# Nanobody mutations against ferrous iron transport protein A

The target was ferrous iron transport protein A from an Anaerolineaceae bacterium.

Target sequence: MQQELKPLSDLVNGTHALIHHFSGGKEFKNRLLVLGFTIGAEVVVWQNFGSGPIIIAVKDSHVALGRGEAKKVIAEVLNKR

Starting nanobody, numbered sequentially: QVQLVESGGGLVQPGGSLRLSCAASGFTVSTYNVAWFRQAPGKEREGVSWLRSDDGKTTYVDSVKDRFTISRHNANNTVYLQMNMLKPEDTAIYYCAAARVTRSGGIYPATNYWGQGTQVTVSS

The two are predicted to dock like this:
């Protein structure tokens, strides 16, 4: 099975993905973990306007990420449309 | 109490038009990013149109671009989706959604609300 890793900031609306790793520091990772971004968690891009914050659906929540923050969250894209 | 209530769905012929309304109560809709989503039979729910609260910028998926228009009427606390040149593939339950974005950067939970949906059927 081919693994396709991309930052969340590159994902189009409706993309399903699994959280793979973070390229940010300890404090960044801790904030995301508190909000449900655990390794292997499934997320869906709720909203990406191409600019401005991105909204990710994760577990039962919606989480807003700035684009710089979203670039630091690397996810495995699930090959379903 | 907080609610989003969709209306305006129905049965239309291909090429026809419908205007969906989404009345918000219990919160001020202009402070939220708003969107329309739809779910066709046997498909995953997909986003259709978005309106950003900060600057009013709108965006659309390619399949509805130039046919659908999202708008907001702040005096009535209502969001609209004007749907023109309707096609059978537009058949779905349409949901209004709102999510709050309070700043451009950082990581924080977004408050979110969903409506119950309104059925749109495009068939001859």
């Amino acid at each position: 099975m081919q693994q396709e890793l991309k930052p969340l900031s590159d994902l189009v609306n409706g993309t399903h993905a699994l959280i793979h790793h973070f390229s940010g520091g300890k404090e960044f990772k801790n904030r995301l973990l508190v909000l449900g971004f655990t390794i292997g968690a499934e997320v869906v891009v709720w909203q990406n306007f191409g600019s401005g914050p991105i909204i990710i659906a994760v577990k039962d929540s919606h989480v807003a990420l700035g684009r710089g923050e979203a670039k630091k969250v690397i996810a495995e894209v699930l090959n379903k449309r | 109490q907080v609610q989003l209530v969709e209306s305006g769905g129905g049965l239309v012929q291909p090429g026809g038009s419908l205007r969906l309304s989404c009345a918000a109560s219990g919160f001020t809709v202009s402070t939220y990013n708003v969107a329309w989503f739809r779910q066709a039979p046997g498909k995953e729910r997909e986003g259709v149109s978005w309106l950003r609260s900060d600057d009013g910028k709108t965006t659309y998926v390619d399949s509805v671009k130039d046919r659908f228009t999202i708008s907001r009427h702040n005096a009535n606390n209502t969001v609209y989706l004007q749907m023109n040149m309707l096609k059978p593939e537009d058949t779905a339950i349409y949901y209004c959604a709102a999510a709050r974005v309070t700043r451009s950067g950082g990581i924080y939970p977004a408050t979110n609300y969903w409506g119950q949906g309104t059925q749109v059927t495009v068939s001859s």

All structures and effects described here were computed, by predicting each complex and evaluating its interface, and none was measured.

## N112D

The first candidate mutated N112 in the nanobody's CDR3, which hydrogen-bonded to and packed against target H62. Predicted binding was unchanged, so the starting design remained the parent, the best design so far. Aspartate preserved both interactions, although binder P109 lost contact with target L35. Its similar shape probably allowed it to stand in for asparagine, with no evident benefit from the charge.

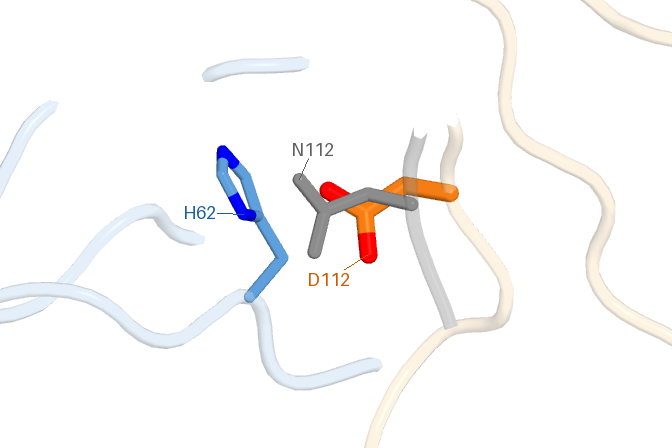
N112D beside target H62, with the old side chain in gray, the new one in orange and target residues in blue. Only one of the repeated predictions is pictured each time, with dashes for its possible hydrogen bonds; the text counts only contacts that most of the models share.

## A110V

A110 in CDR3 lay against target H62, and their backbones shared a hydrogen bond. Valine improved predicted binding, and this candidate became the parent. V110 kept those contacts and also reached target A64, while binder N112 gained packing against target W46. The branched hydrophobic side chain probably filled space that alanine had left open along the target's strand.

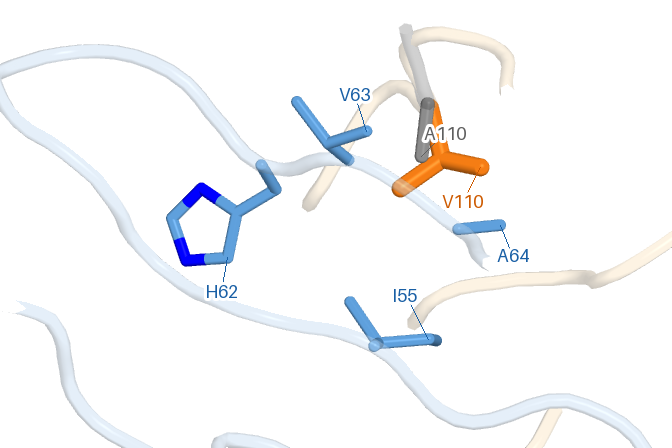
A110V with target I55, H62, V63 and A64.

## L51Q and I107Y

L51 in CDR2 only grazed target F49, whereas I107 in CDR3 nestled against target F28, L32 and E69. Together, the mutations sharply reduced predicted binding and were discarded. The complex could not be modelled with confidence. Tyrosine may have crowded the target's helices, or glutamine may have unsettled CDR2.

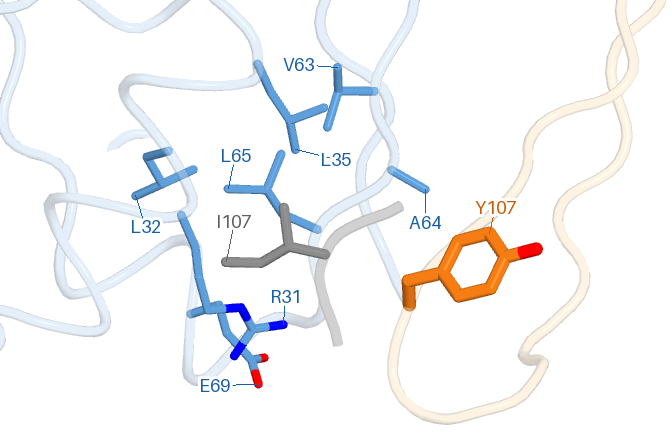
I107Y laid onto the parent's pose, near target R31, L32, L35, L65 and E69.

## G106D and Y108N

In CDR3, the backbone of G106 hydrogen-bonded to target G66 and E69, while Y108 packed on target A64 and paired with its backbone. Predicted binding was greatly reduced, and the parent was kept. No reliable pose emerged. Aspartate could have restricted the backbone or repelled target E69, and asparagine offered less packing surface than tyrosine, but these effects could not be separated.

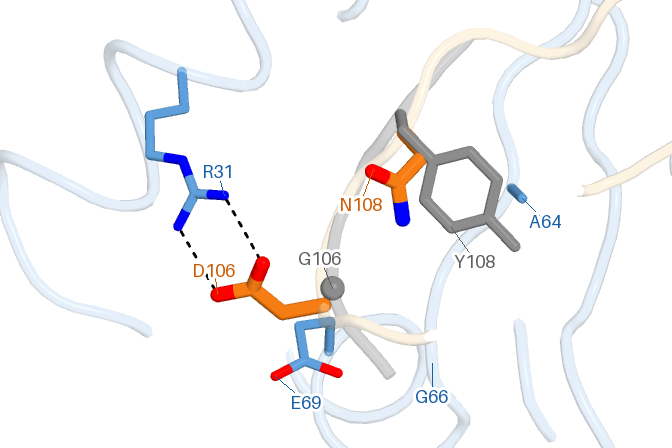
G106D and Y108N with target R31, A64, G66 and E69.

## N33D

N33 in CDR1 rested against target Q47 and hydrogen-bonded to it. Aspartate left predicted binding about where it was, and the parent stayed. D33 retained both interactions, plausibly because it too could accept a hydrogen bond from glutamine. Binder W50 lost contact with target G14, and binder T59 lost its hydrogen bond to target N13, at no apparent net cost.

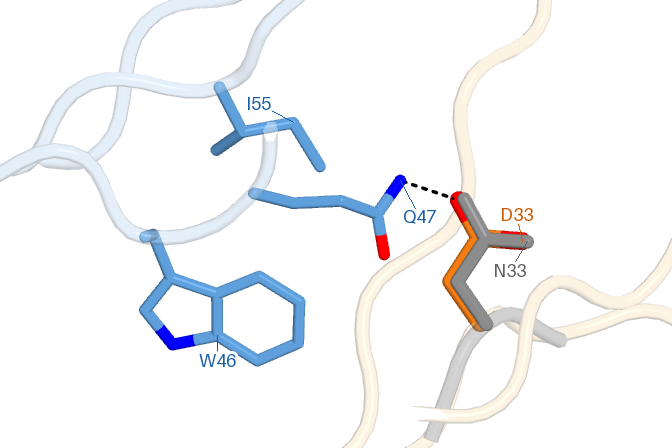
N33D with target W46, Q47 and I55.

## N33D and S104R

This candidate combined the mutation beside target Q47 with one at S104 in CDR3, which skimmed target P53, G66 and R67. Predicted binding improved, and both mutations were carried forward.

D33 held on to Q47, and the same G14 and N13 contacts disappeared. Binder W50 now packed against target Q47, and binder E44 no longer sat near the like-charged target E42. Since N33D alone had been neutral, S104R appeared to make the difference, by itself or in combination. Yet R104 remained peripheral, so its own contacts did not explain the gain.

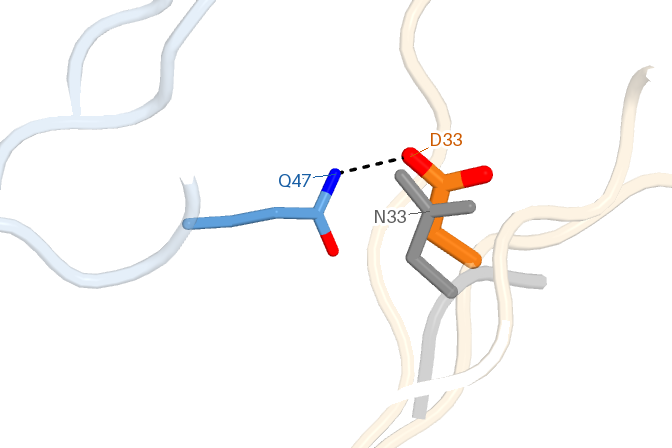
N33D next to target Q47.

## K57S

K57 in CDR2 packed against target F49 and hydrogen-bonded to its backbone. With serine there, predicted binding was strongly reduced, and the mutation was dropped. S57 lost the hydrogen bond and scarcely reached F49, while binder I107 picked up target L65. A small polar side chain was probably a poor packing partner for the aromatic ring, although this might not account for so large a loss.

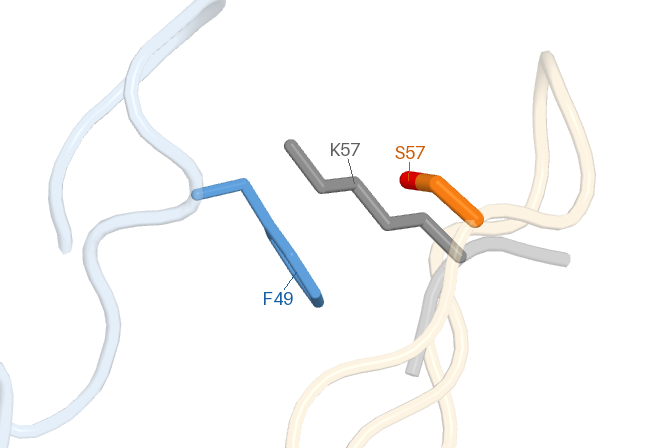
K57S beside target F49.

## A97G and I107L

Within CDR3, A97 lightly touched target W46, and I107 packed against target F28, L32, L35 and E69. The pair reduced predicted binding by a wide margin and was not retained.

G97 stayed marginal. L107 kept L32 and L35 but exchanged F28 and E69 for target R31, V63 and L65. Binder E44 hydrogen-bonded to target H16 but again approached target E42. Leucine's different branching may have shifted the loop, or glycine may have loosened its base.

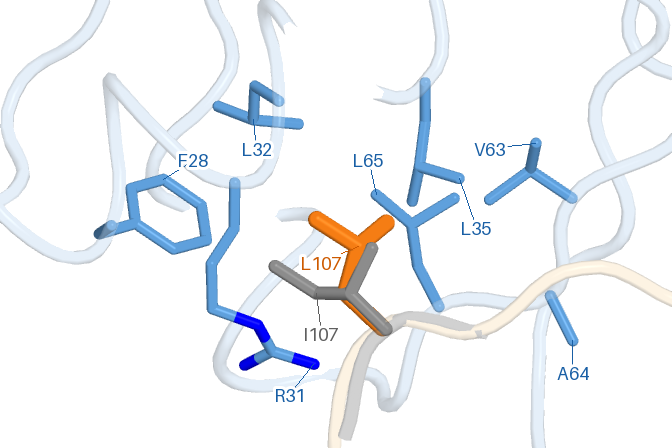
I107L among target F28, R31, L32, L35, V63, A64 and L65.

## R103L and V110T

R103 in CDR3 brushed target P53, while V110 packed against target H62 and A64 and bonded to the H62 backbone. A large reduction in predicted binding followed, leaving the parent in place. The candidate had no dependable binding pose. Threonine put a hydroxyl where valine had offered a methyl group, possibly weakening the packing, but losing the arginine could also have mattered.

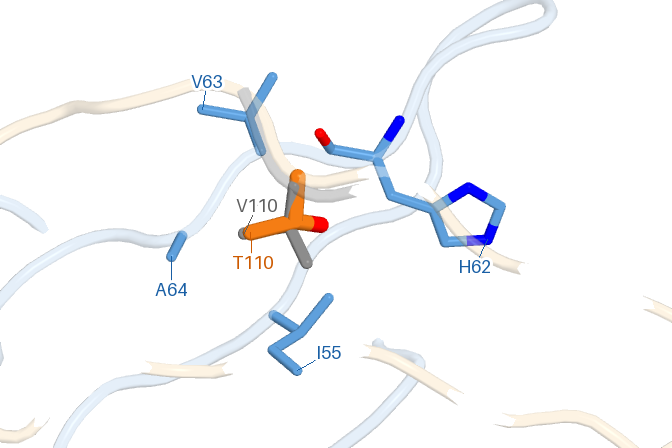
V110T with target I55, H62, V63 and A64.

## T59F and G106H

T59 in CDR2 leaned on target F49, and G106 supplied backbone hydrogen bonds to target G66 and E69. This candidate was set aside with much reduced predicted binding. Its placement on the target was uncertain. Both mutations added rings at close contacts, and histidine may have been hard to accommodate where glycine brought the backbone against the target.

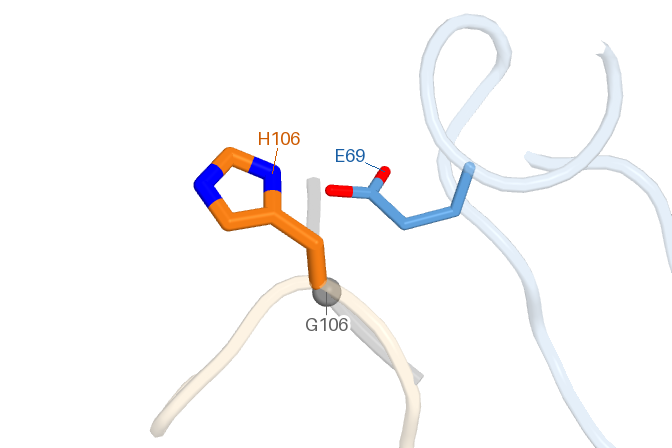
G106H near target E69.

## T59W and I107N

The mutations replaced T59, against target F49, and I107, against target F28, L32, L35 and E69. Predicted binding was again heavily reduced, and neither was kept. No convincing complex was obtained. Asparagine probably suited the largely hydrophobic helical patch poorly, though the bulk of W59 was another possible cause.

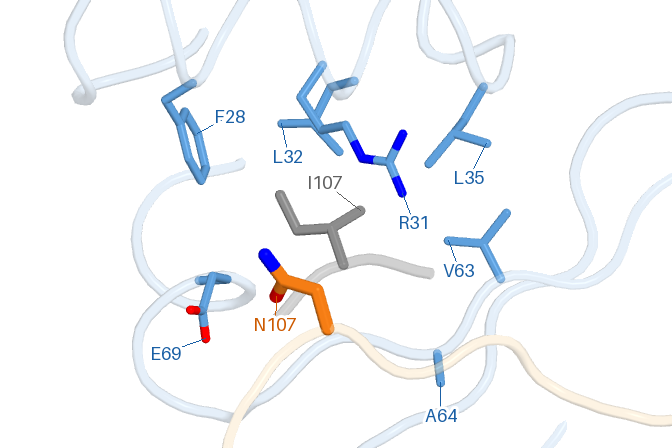
I107N laid onto the parent's pose, near target F28, R31, L32, L35 and E69.

## I107W

Here I107 was mutated alone, at its contact with target F28, L32, L35 and E69. Tryptophan reduced predicted binding drastically, so isoleucine stayed. The model could not place the nanobody confidently. This single mutation showed that a hydrophobic side chain was not sufficient, and suggested that the site depended on a close match of shape.

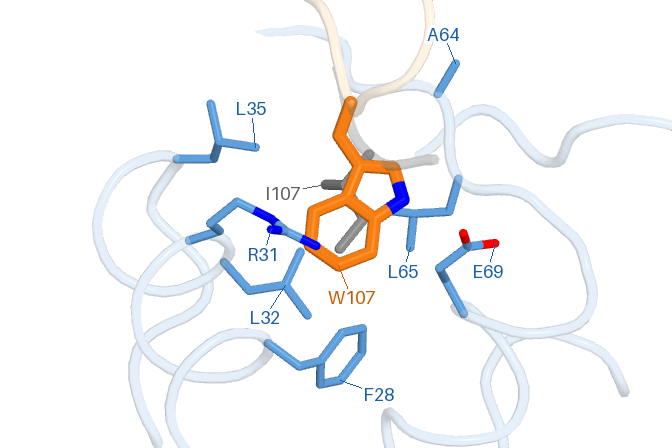
I107W among target F28, R31, L32, L35, L65 and E69.

## K57A and N112V

K57 packed on target F49 and bonded to its backbone, while N112 packed against target W46 and H62 and hydrogen-bonded to the latter. The combination improved predicted binding and became the new parent.

Both hydrogen bonds were gone, but A57 still packed on F49, and V112 on W46 and H62. Nonpolar surfaces may have suited these rings better, and alanine kept packing that serine had largely lost. Neither mutation was tried alone, so the gain could be assigned only to the pair.

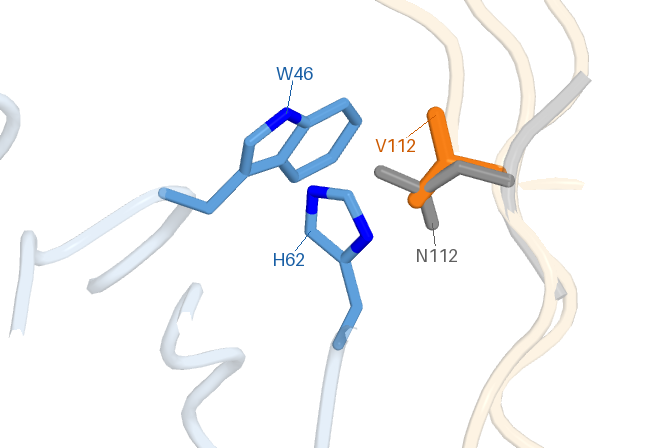
N112V with target W46 and H62.

## R104N

R104 had only glancing contact with target P53, G66 and R67. Predicted binding was essentially unchanged with asparagine, and the parent was retained. N104 was equally peripheral, suggesting that this parent needed neither arginine's length nor its charge.

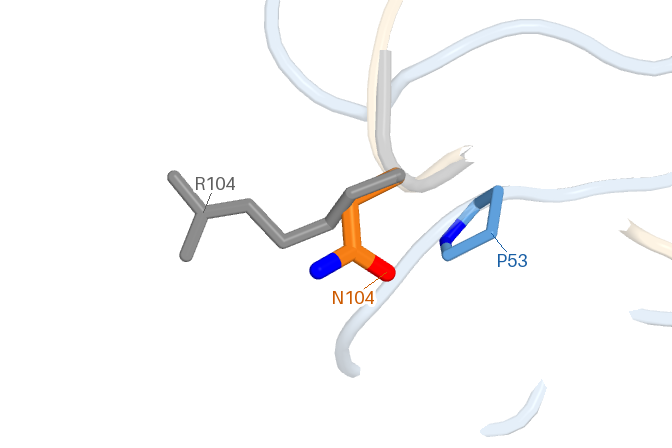
R104N near target P53.

## V101S and I107Y

V101 in CDR3 packed against target P53 and I55. I107 contacted target F28, R31, L32 and E69, with its backbone hydrogen-bonded to R31. Mutating both reduced predicted binding substantially, and the candidate was dropped.

S101 made no consistent target contact. Y107 kept isoleucine's packing partners and added target L35 but lost the hydrogen bond, while binder V110 regained packing on target H62. Lost hydrophobic contact at 101, a strained fit at 107, or both probably outweighed the added packing.

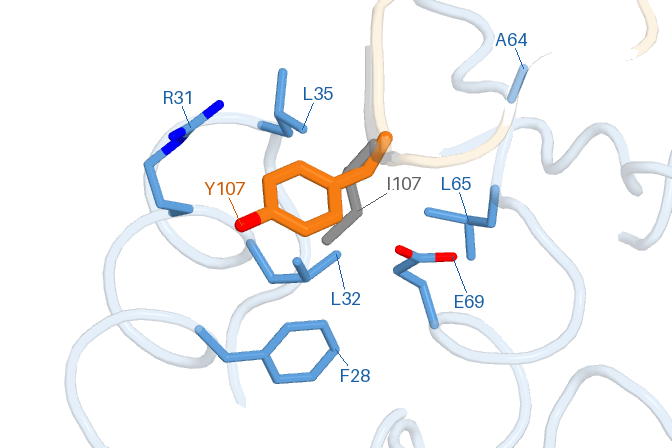
I107Y among target F28, R31, L32, L35, L65 and E69.

## A97Q and I107Q

A97 now packed on target W46, and I107 sat against target F28, R31, L32 and E69. The glutamines left predicted binding severely reduced and were not adopted. The pose was too uncertain to assign contacts. Each mutation placed a longer, polar side chain against mostly nonpolar surface, so either could have been responsible.

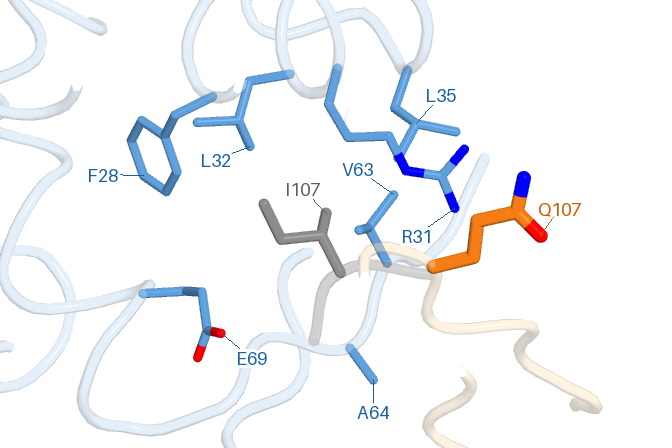
I107Q laid onto the parent's pose, near target F28, R31, L32, L35 and E69.

## G106S and V110L

G106 hydrogen-bonded through its backbone to target G66 and E69, while V110 paired with the backbone of target H62 and packed on target A64. Predicted binding was reduced, though less steeply than with the earlier mutations at 106, and the parent stood.

S106 kept the G66 bond but lost the one to E69. L110 kept valine's contacts and added packing on target I55 and H62. Binder I107 gained target L65, while binder A99 lost target W46. Either larger side chain may have nudged CDR3 out of its preferred position.

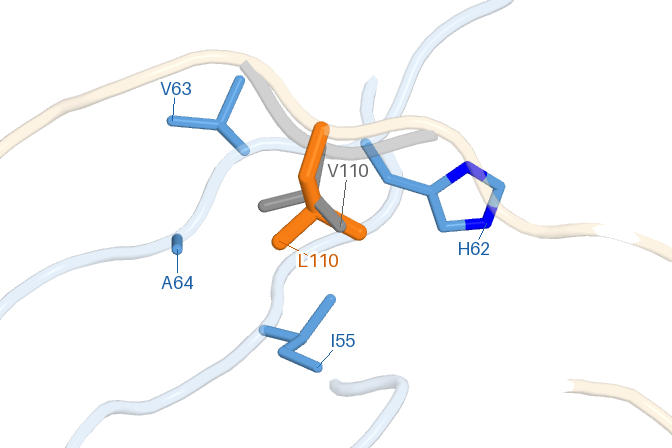
V110L with target I55, H62, V63 and A64.

## T28S and R104D

T28 in CDR1 had no lasting target contact, and R104 lay at the fringe of target P53, G66 and R67. These mutations left predicted binding unchanged and were not carried forward. S28 remained clear of the target, and D104 hardly engaged it, which probably explained why even a charge reversal was tolerated.

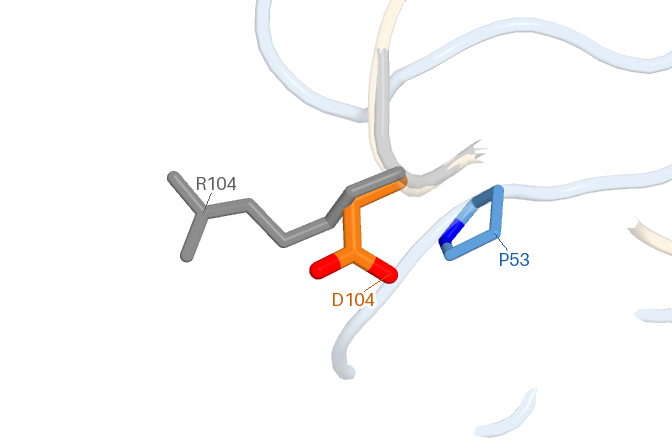
R104D near target P53.

## R104K

Lysine replaced R104 at its loose contact with target P53, G66 and R67. Predicted binding held steady, and arginine was kept. K104 touched the same residues just as lightly, consistent with an exposed position that accepted varied polar side chains.

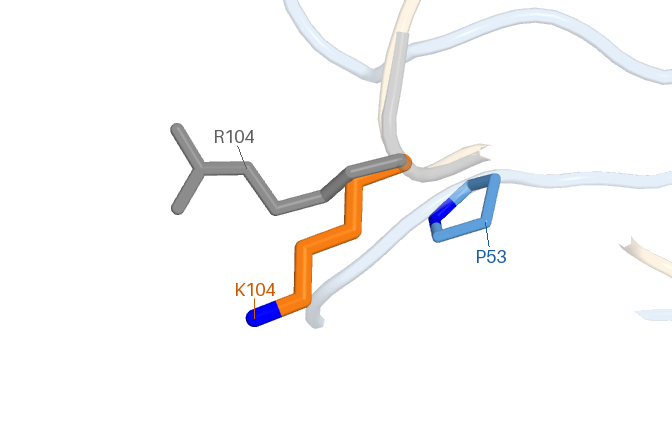
R104K near target P53.

## The resulting design

The best design carried N33D, K57A, S104R, A110V and N112V. Its predicted binding was greatly improved over the start, and its interface was modelled with confidence.

Final sequence: QVQLVESGGGLVQPGGSLRLSCAASGFTVSTYDVAWFRQAPGKEREGVSWLRSDDGATTYVDSVKDRFTISRHNANNTVYLQMNMLKPEDTAIYYCAAARVTRRGGIYPVTVYWGQGTQVTVSS

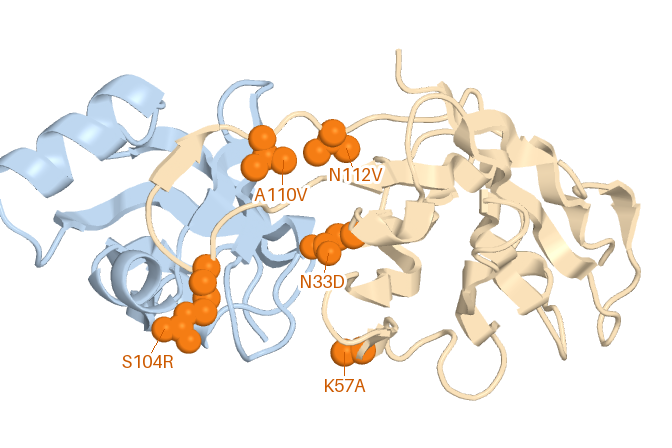
The whole final complex, with the target in pale blue, the binder in pale orange and side chains that differ from the start as orange spheres.

## What the predictions favored

The predictions favored a CDR3 held along the target by backbone hydrogen bonds, from binder G106, Y108 and V110 to target G66, A64 and H62 respectively. Between these anchors, binder I107 fitted the helical patch around target F28, R31 and L32. Every candidate that replaced G106 or I107 had reduced predicted binding, although only I107W was tested alone.

Compact hydrophobic side chains suited the neighboring surface: binder V101 against target P53 and I55, V110 against target A64, and V112 against target W46 and H62. Target W46 was also covered by binder F37, A97, A99 and W114. Target F49 was met by binder W50, R52, T59 and A57, with alanine favored only in combination with V112. Binder position 33 accepted asparagine or aspartate as a hydrogen-bond partner for target Q47, and position 104 tolerated positive, neutral and negative polar side chains.

The predictions argued against serine at binder position 57 and tryptophan at 107. Less directly, through paired mutations, they discouraged any side chain at 106, polar replacements at 97, 101, 107, 108 or 110, and large rings at 59. Overall they favored close nonpolar packing that left the CDR3 backbone bonds intact.